A phenylalanine on a helix of the target lies amid an oily patch, with other phenylalanines nearby and an arginine at the rim. The target is a DZF domain-containing protein from Strongylidae, or possibly one domain of it, and the design facing it is a 70-residue, three-helix minibinder.

Target sequence: MLETQFCLFLPVFRVALSAKEIQPSVLSSLPRFIAGLPSSAISPDDGKRIIEATTRTLNTGQIPMTTILVCLESLGLLAKRVSYDFSDAEVMMVVGATTQALAHPKRIVRQKGAAIRNIW

Starting binder: SKEKIEAMKKEIKQIFKKGDKIIKELEKKYGKDDDNVQFLKKFLKDIKNVFEEKERKGEMDEFIKEVMSQ

Co-folded model of the target and the binder:
Amino acid sequence: MLETQFCLFLPVFRVALSAKEIQPSVLSSLPRFIAGLPSSAISPDDGKRIIEATTRTLNTGQIPMTTILVCLESLGLLAKRVSYDFSDAEVMMVVGATTQALAHPKRIVRQKGAAIRNIW
Amino acid sequence: SKEKIEAMKKEIKQIFKKGDKIIKELEKKYGKDDDNVQFLKKFLKDIKNVFEEKERKGEMDEFIKEVMSQ
Repeated sequence: MLETQFCLFLPVFRVALSAKEIQPSVLSSLPRFIAGLPSSAISPDDGKRIIEATTRTLNTGQIPMTTILVCLESLGLLAKRVSYDFSDAEVMMVVGATTQALAHPKRIVRQKGAAIRNIW
Repeated sequence: SKEKIEAMKKEIKQIFKKGDKIIKELEKKYGKDDDNVQFLKKFLKDIKNVFEEKERKGEMDEFIKEVMSQ
């Protein structure tokens, strides 16, 4: 029943991911929304859009620590939740985008970046 | 085209309207204080605010073109 609730919102979720620049309030909702979906509900196209949105944000300079953490968390949850294999290009996008997190001044960001790199 | 932009605007408004109906049904079924109901309600509100802000700034048609290209 919980999984059905979030699936009903997939059209809204897809609208949210359609913008090139995604607002921080929307980004902050991604981890919980991804975690709430059944693994079969996340299509390869949805996964691609999540990867593009999060990596684009991570590659933007001088973003808040909280934004970095939600993007990294979203990528980790995506990898755990999907039932398909990511393309080599998608993996390279994630690996490239996490590089800055590994050198971040804050330990929590570095630790999260390393955790995501190990998953991917 | 202008016609495709207007059609996309209409489709997005229908998605938001269906989201509103779903929220009301979930509130009735699980209660207004349910954590997932409140999360989805906030999620819908935040996305609507993105579109409302673009409309207020006169940027809606350009934003819809961007949405369509994704």

Every structure and every shift in binding here comes from computation, not measurement. Each mutant is built on and compared with the template, the best design so far. All changes are in the binder, and the target's residues, such as that phenylalanine, target F9, are marked as such.

## Mutant 1

Q: What does I22L+F39M do, in helices 1 and 2?

A: It is predicted to bind far worse, so the template stays. L22 lies against target L8 and F9, as isoleucine did. F39 rested on target F6, S29, R32 and F33, and methionine no longer reaches F33. A flexible chain may replace a flat ring poorly here, though either change could be responsible.

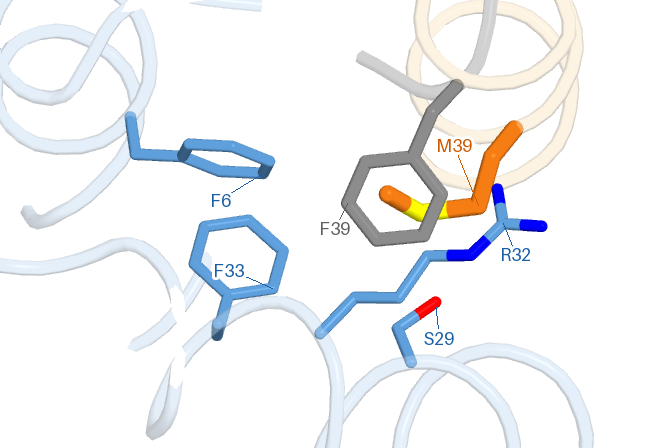
F39M beside target F6, S29, R32 and F33, with the old side chain gray, the new one orange and the target's residues blue. Only one of the repeated predictions is pictured each time, with dashes for its possible hydrogen bonds; the discussion ignores those that don't recur across predictions.

## Mutant 2

Q: How does D35P, in helix 2, fare?

A: It is predicted to be tolerated, with no real gain, and is not kept. Both aspartate and proline hydrogen-bond to target R32 through their backbone, which probably explains why the side chain can be exchanged.

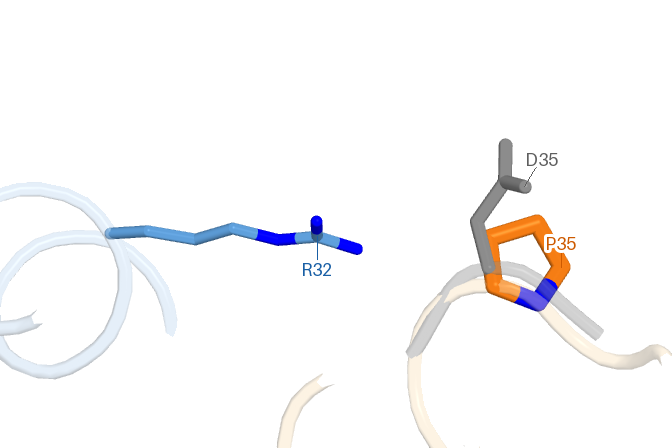
D35P next to target R32.

## Mutant 3

Q: What follows from I15P+D46N, in helices 1 and 2?

A: The pair is predicted to be damaging and is dropped. P15 keeps isoleucine's contacts with target P11, V12 and V15, while N46 settles against target S25, which aspartate only grazed. These contacts do not explain the loss. Proline lacks the amide hydrogen a helix uses, so it may strain helix 1.

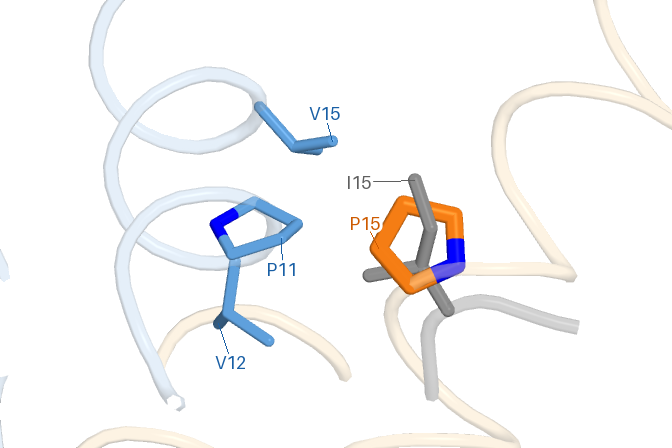
I15P with target P11, V12 and V15.

## Mutant 4

Q: What is the effect of F51H, in helix 2?

A: Predicted binding is about the same, and the template stands. Phenylalanine leaned on target V15, which the smaller, more polar histidine hardly reaches. Binder I47 meanwhile picks up target V26. The contact from position 51 seems to contribute little.

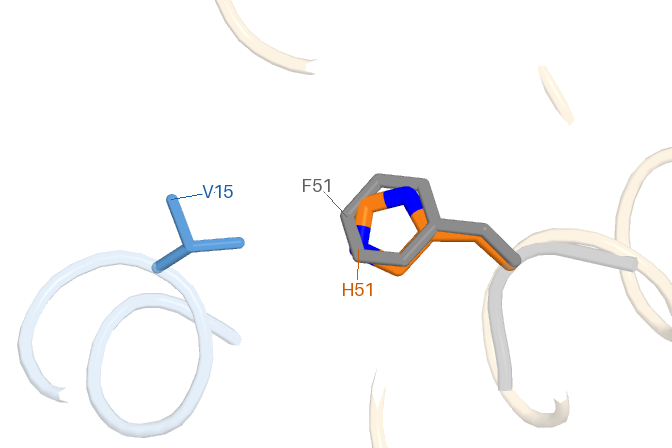
F51H near target V15.

## Mutant 5

Q: How does E66A, in helix 3, compare?

A: This mutant is predicted to bind worse and is set aside. Glutamate lay against target K20, in a loop, and hydrogen-bonded to its backbone. Alanine cannot make that bond and only brushes target S18. Binder I15, F16 and F51 also lose target V15, suggesting that the bond steadies this end of the interface.

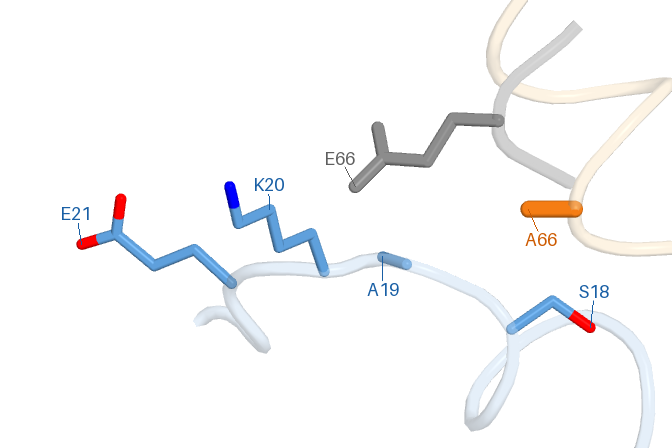
E66A beside target S18, A19, K20 and E21.

## Mutant 6

Q: What happens with D35V+L40Q, both in helix 2?

A: Together they are predicted to be highly damaging, and neither is kept. V35 loses the backbone bond to target R32. L40 nestled among target Q5, F6, F9 and F33, but glutamine retains only F6. A polar amide probably suits that aromatic hollow badly, although this pair cannot divide the blame.

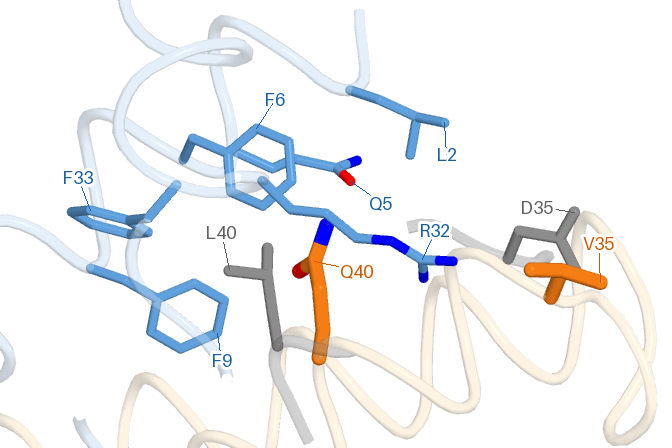
L40Q and D35V with target Q5, F6, F9, R32 and F33.

## Mutant 7

Q: What comes of F43Y+E66D, in helices 2 and 3?

A: Predicted binding is worse, leaving the template in place. Y43 meets target V12, F13, S29 and F33, just as phenylalanine did. D66 preserves the bond to the backbone of target K20 and adds contact with target A19. The contacts offer no explanation, but burying a hydroxyl or shortening the acid could each carry a cost.

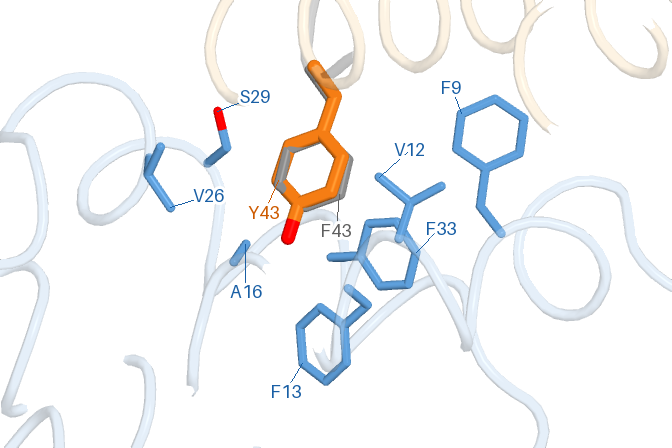
F43Y among target V12, F13, S29 and F33.

## Mutant 8

Q: How does F39A+Q70K, in helix 2 and at the binder's tail, turn out?

A: It is predicted to bind much worse and is discarded. Without its ring, position 39 gives up target F6, S29 and F33, keeping only R32. Position 70 moves from target S18 to target R49, a like charge for lysine. The uncovered aromatic surface is a plausible cause, but both changes may contribute.

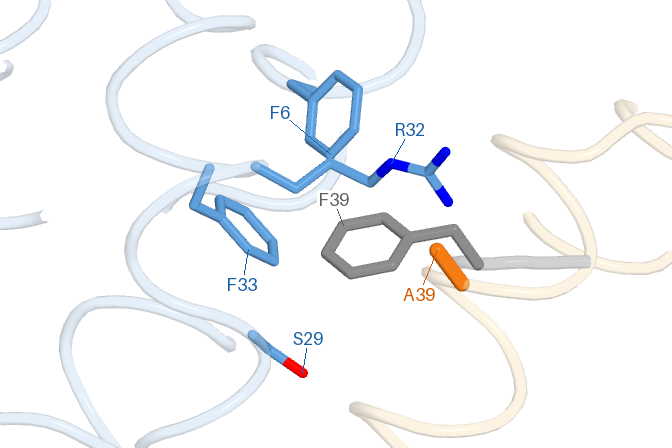
F39A facing target F6, S29, R32 and F33.

## Mutant 9

Q: What does D35E+E66L do, in helices 2 and 3?

A: The combination is predicted to be severely damaging and is not adopted. E35 maintains the backbone bond to target R32. Leucine at 66 cannot hydrogen-bond to target K20 and merely skims target S18. Given E66A, position 66 is the likelier source of the loss.

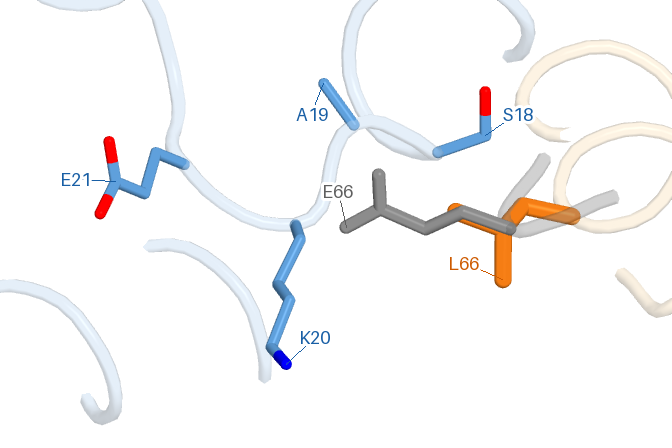
E66L beside target S18, A19, K20 and E21.

## Mutant 10

Q: Where does I23M+L40Y, in helices 1 and 2, leave the design?

A: It is predicted to bind far worse, so the template holds. I23 touched target F9, whereas methionine finds no lasting partner. Y40 keeps target F6 and F9 but loses Q5 and F33. Tyrosine may be too bulky for leucine's place, though its effect is not separated from that of I23M.

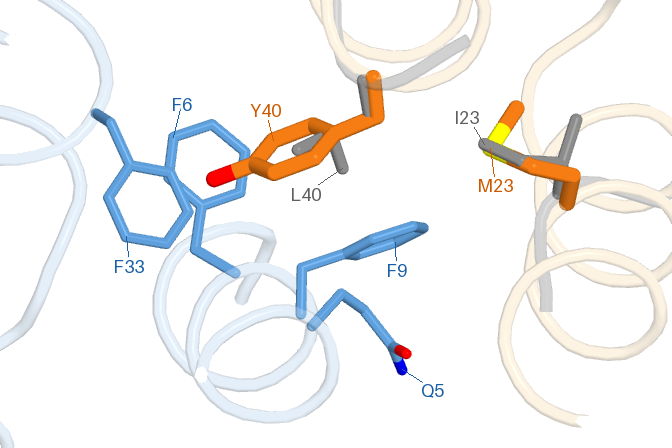
L40Y and I23M with target Q5, F6, F9 and F33.

## Mutant 11

Q: What does L40Q do on its own?

A: It is predicted to be highly damaging and is rejected. Glutamine gains a hydrogen bond to target Q5 and still touches F6, but lets go of F9 and F33. Binder D35 also forms a salt bridge with target R32. The new polar links apparently cannot repay the lost hydrophobic packing, and L40Q could by itself account for mutant 6.

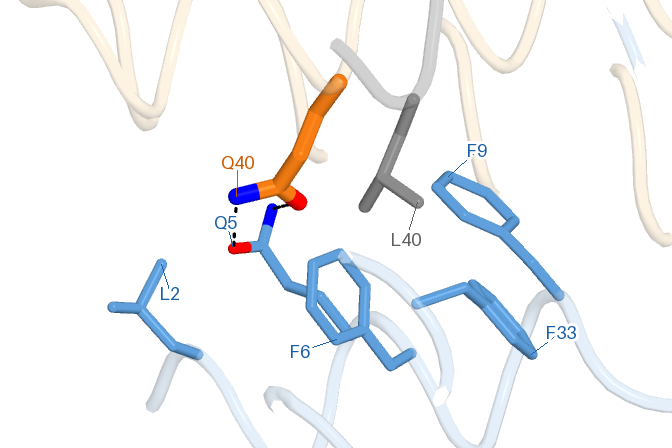
L40Q among target Q5, F6, F9 and F33.

## Mutant 12

Q: What is the result of F39D+I47Q, both in helix 2?

A: Predicted binding is far worse, and the pair is dropped. In the template, F39 covers target F6, S29, R32 and F33, and I47 sits on target V12 and A16. The mutant cannot be placed reliably, so its contacts are unknown. A charge and an amide plausibly disrupt the helix's oily binding face.

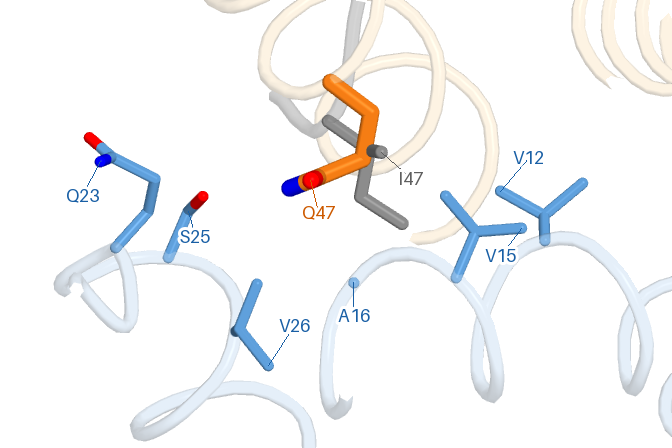
I47Q with target V12, V15, A16 and V26.

## Mutant 13

Q: How does K65E, in helix 3, behave?

A: The charge reversal is predicted to be tolerated, with binding essentially unchanged, and is not carried forward. Neither side chain makes lasting contact with the target, which probably explains the indifference.

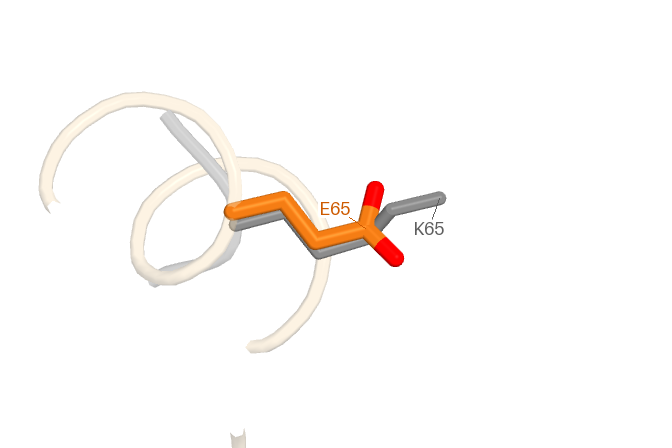
K65E, with no target residue close enough to be drawn.

## Mutant 14

Q: What about E66M, in helix 3?

A: It is predicted to bind much worse, and glutamate stays. Methionine only grazes target S18 and K20, and the bond to the K20 backbone is gone. Alanine, leucine and methionine all lack the carboxylate, suggesting that length or oiliness cannot replace it.

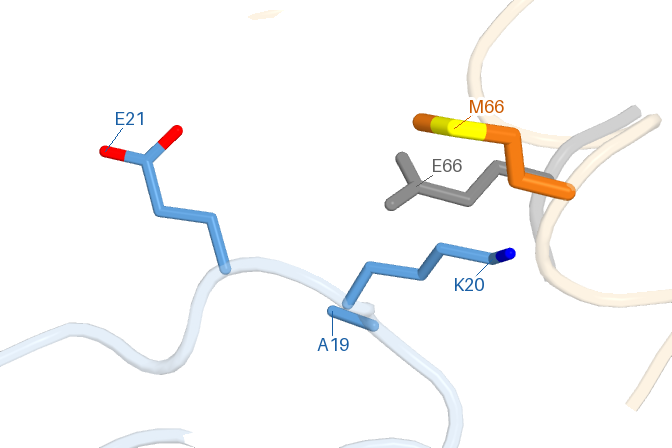
E66M near target A19, K20 and E21.

## Mutant 15

Q: What is the effect of I22S, in helix 1?

A: It is predicted to be advantageous and becomes the template. Serine still meets target L8 and F9, as isoleucine did, while binder F16 loses target V15 and binder L44 loses target F9. The contacts do not account for the gain. Perhaps a smaller side chain eases crowding against the target's helix.

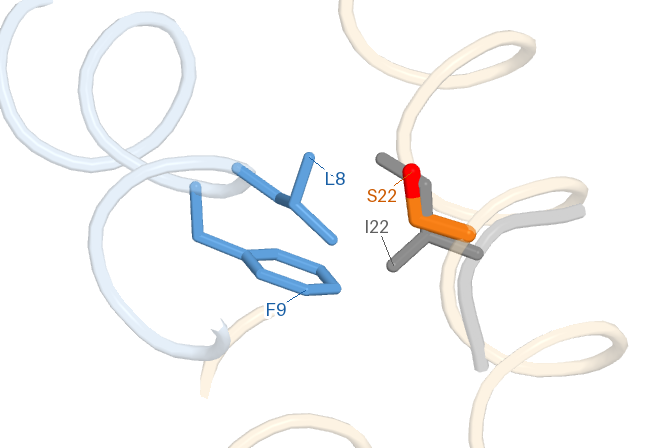
I22S against target L8 and F9.

## Mutant 16

Q: How does F39Y+F51Y, in helix 2, fare on the I22S template?

A: It is predicted to bind worse and is not kept. Y39 preserves phenylalanine's contacts and adds hydrogen bonds to the backbone of target S29 and F33, while Y51 leaves target V15. Since F51H was tolerated, that departure is an incomplete explanation. The new bonds may not repay the cost of taking a hydroxyl out of water.

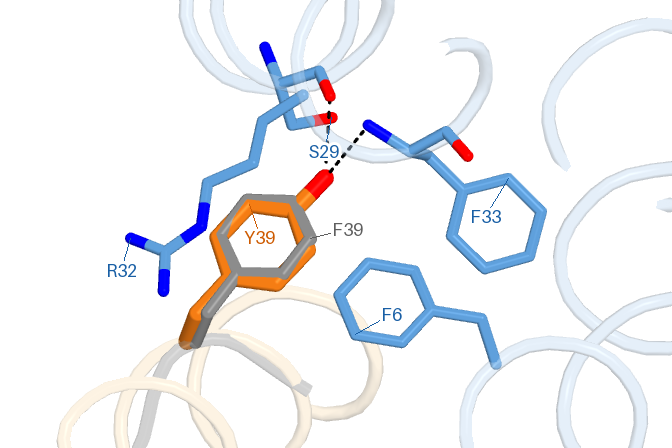
F39Y with target F6, S29, R32 and F33.

## Mutant 17

Q: What happens with L26V, in helix 1?

A: The change is predicted to be damaging, so leucine remains. In this template L26 reaches target Q5 and F9, whereas the shorter valine touches target L2 and Q5. The binder shifts, with S22 losing target F9, Y30 losing target Q5 and N36 losing target F6. Leucine's reach may help keep the helices seated.

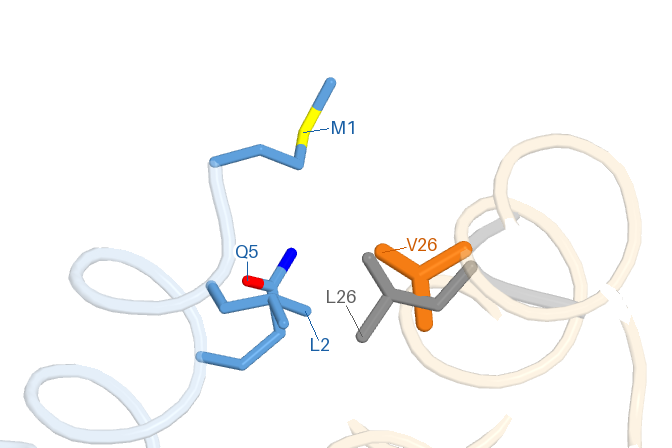
L26V near target M1, L2 and Q5, with the old binder laid onto the new pose.

## Mutant 18

Q: What follows from K13L+I47V, in helices 1 and 2?

A: This mutant is predicted to bind better and is the new template. Position 13 has no lasting target contact as either lysine or leucine. V47 keeps isoleucine's hold on target V12 and A16, while binder L44 regains target F9 and binder D46 meets target S25. Valine may let helix 2 settle closer, or leucine may steady the fold, but neither can be credited alone.

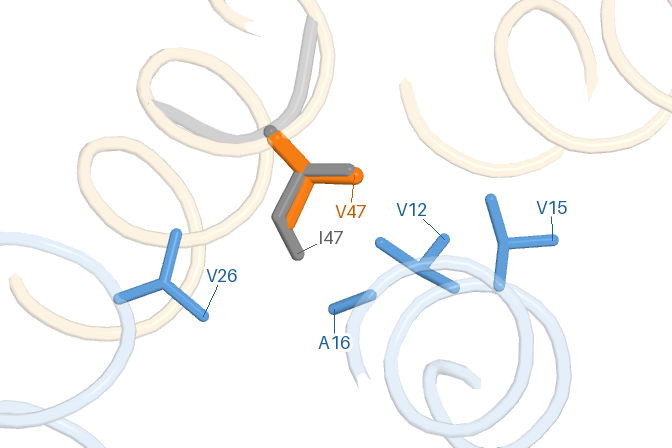
I47V with target V12, V15, A16 and V26.

## Mutant 19

Q: How does I23V+K54Y, in helices 1 and 2, compare with this template?

A: It is predicted to bind worse and is left behind. V23 touches target F9, as isoleucine did. K54 had no steady partner, and tyrosine only brushes target A19, K20 and E21. Binder F51 loses target V15, while V47 and F63 gain it. This reshuffling reveals no clear cause.

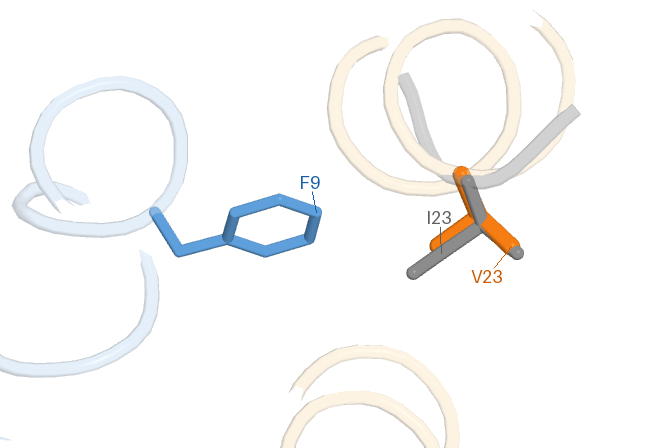
I23V beside target F9.

## What the target wants

The best design overall is mutant 18, which carries K13L+I22S+I47V. It is predicted to bind far better than the start, and its modelled interface is confident.

Final binder: SKEKIEAMKKEILQIFKKGDKSIKELEKKYGKDDDNVQFLKKFLKDVKNVFEEKERKGEMDEFIKEVMSQ

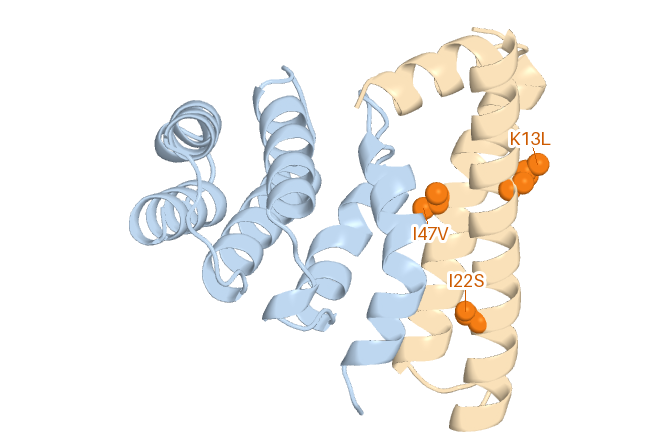
The final complex, with the target pale blue, the binder pale orange and the side chains that differ from the start as orange spheres.

The predictions favor a hydrophobic face on binder helix 2, with F39, L40, F43 and L44 covering target F6, F9, V12, F13 and F33. Leucine at 40 has the most direct support. Phenylalanine looks preferable at 39 and 43, though both were altered only alongside other changes. Around this core, the predictions favor leucine at 26, a small serine at 22 and, with L13 present, valine at 47. At the target's loop, they favor glutamate at binder position 66, bonded to the backbone of target K20.

There is some freedom at binder positions 35, 51 and 65. The things to avoid are polar side chains in the aromatic core, a nonpolar residue at 66, valine at 26 and, more tentatively, proline at 15. Extra hydrogen bonds are not expected to make up for lost packing in the core.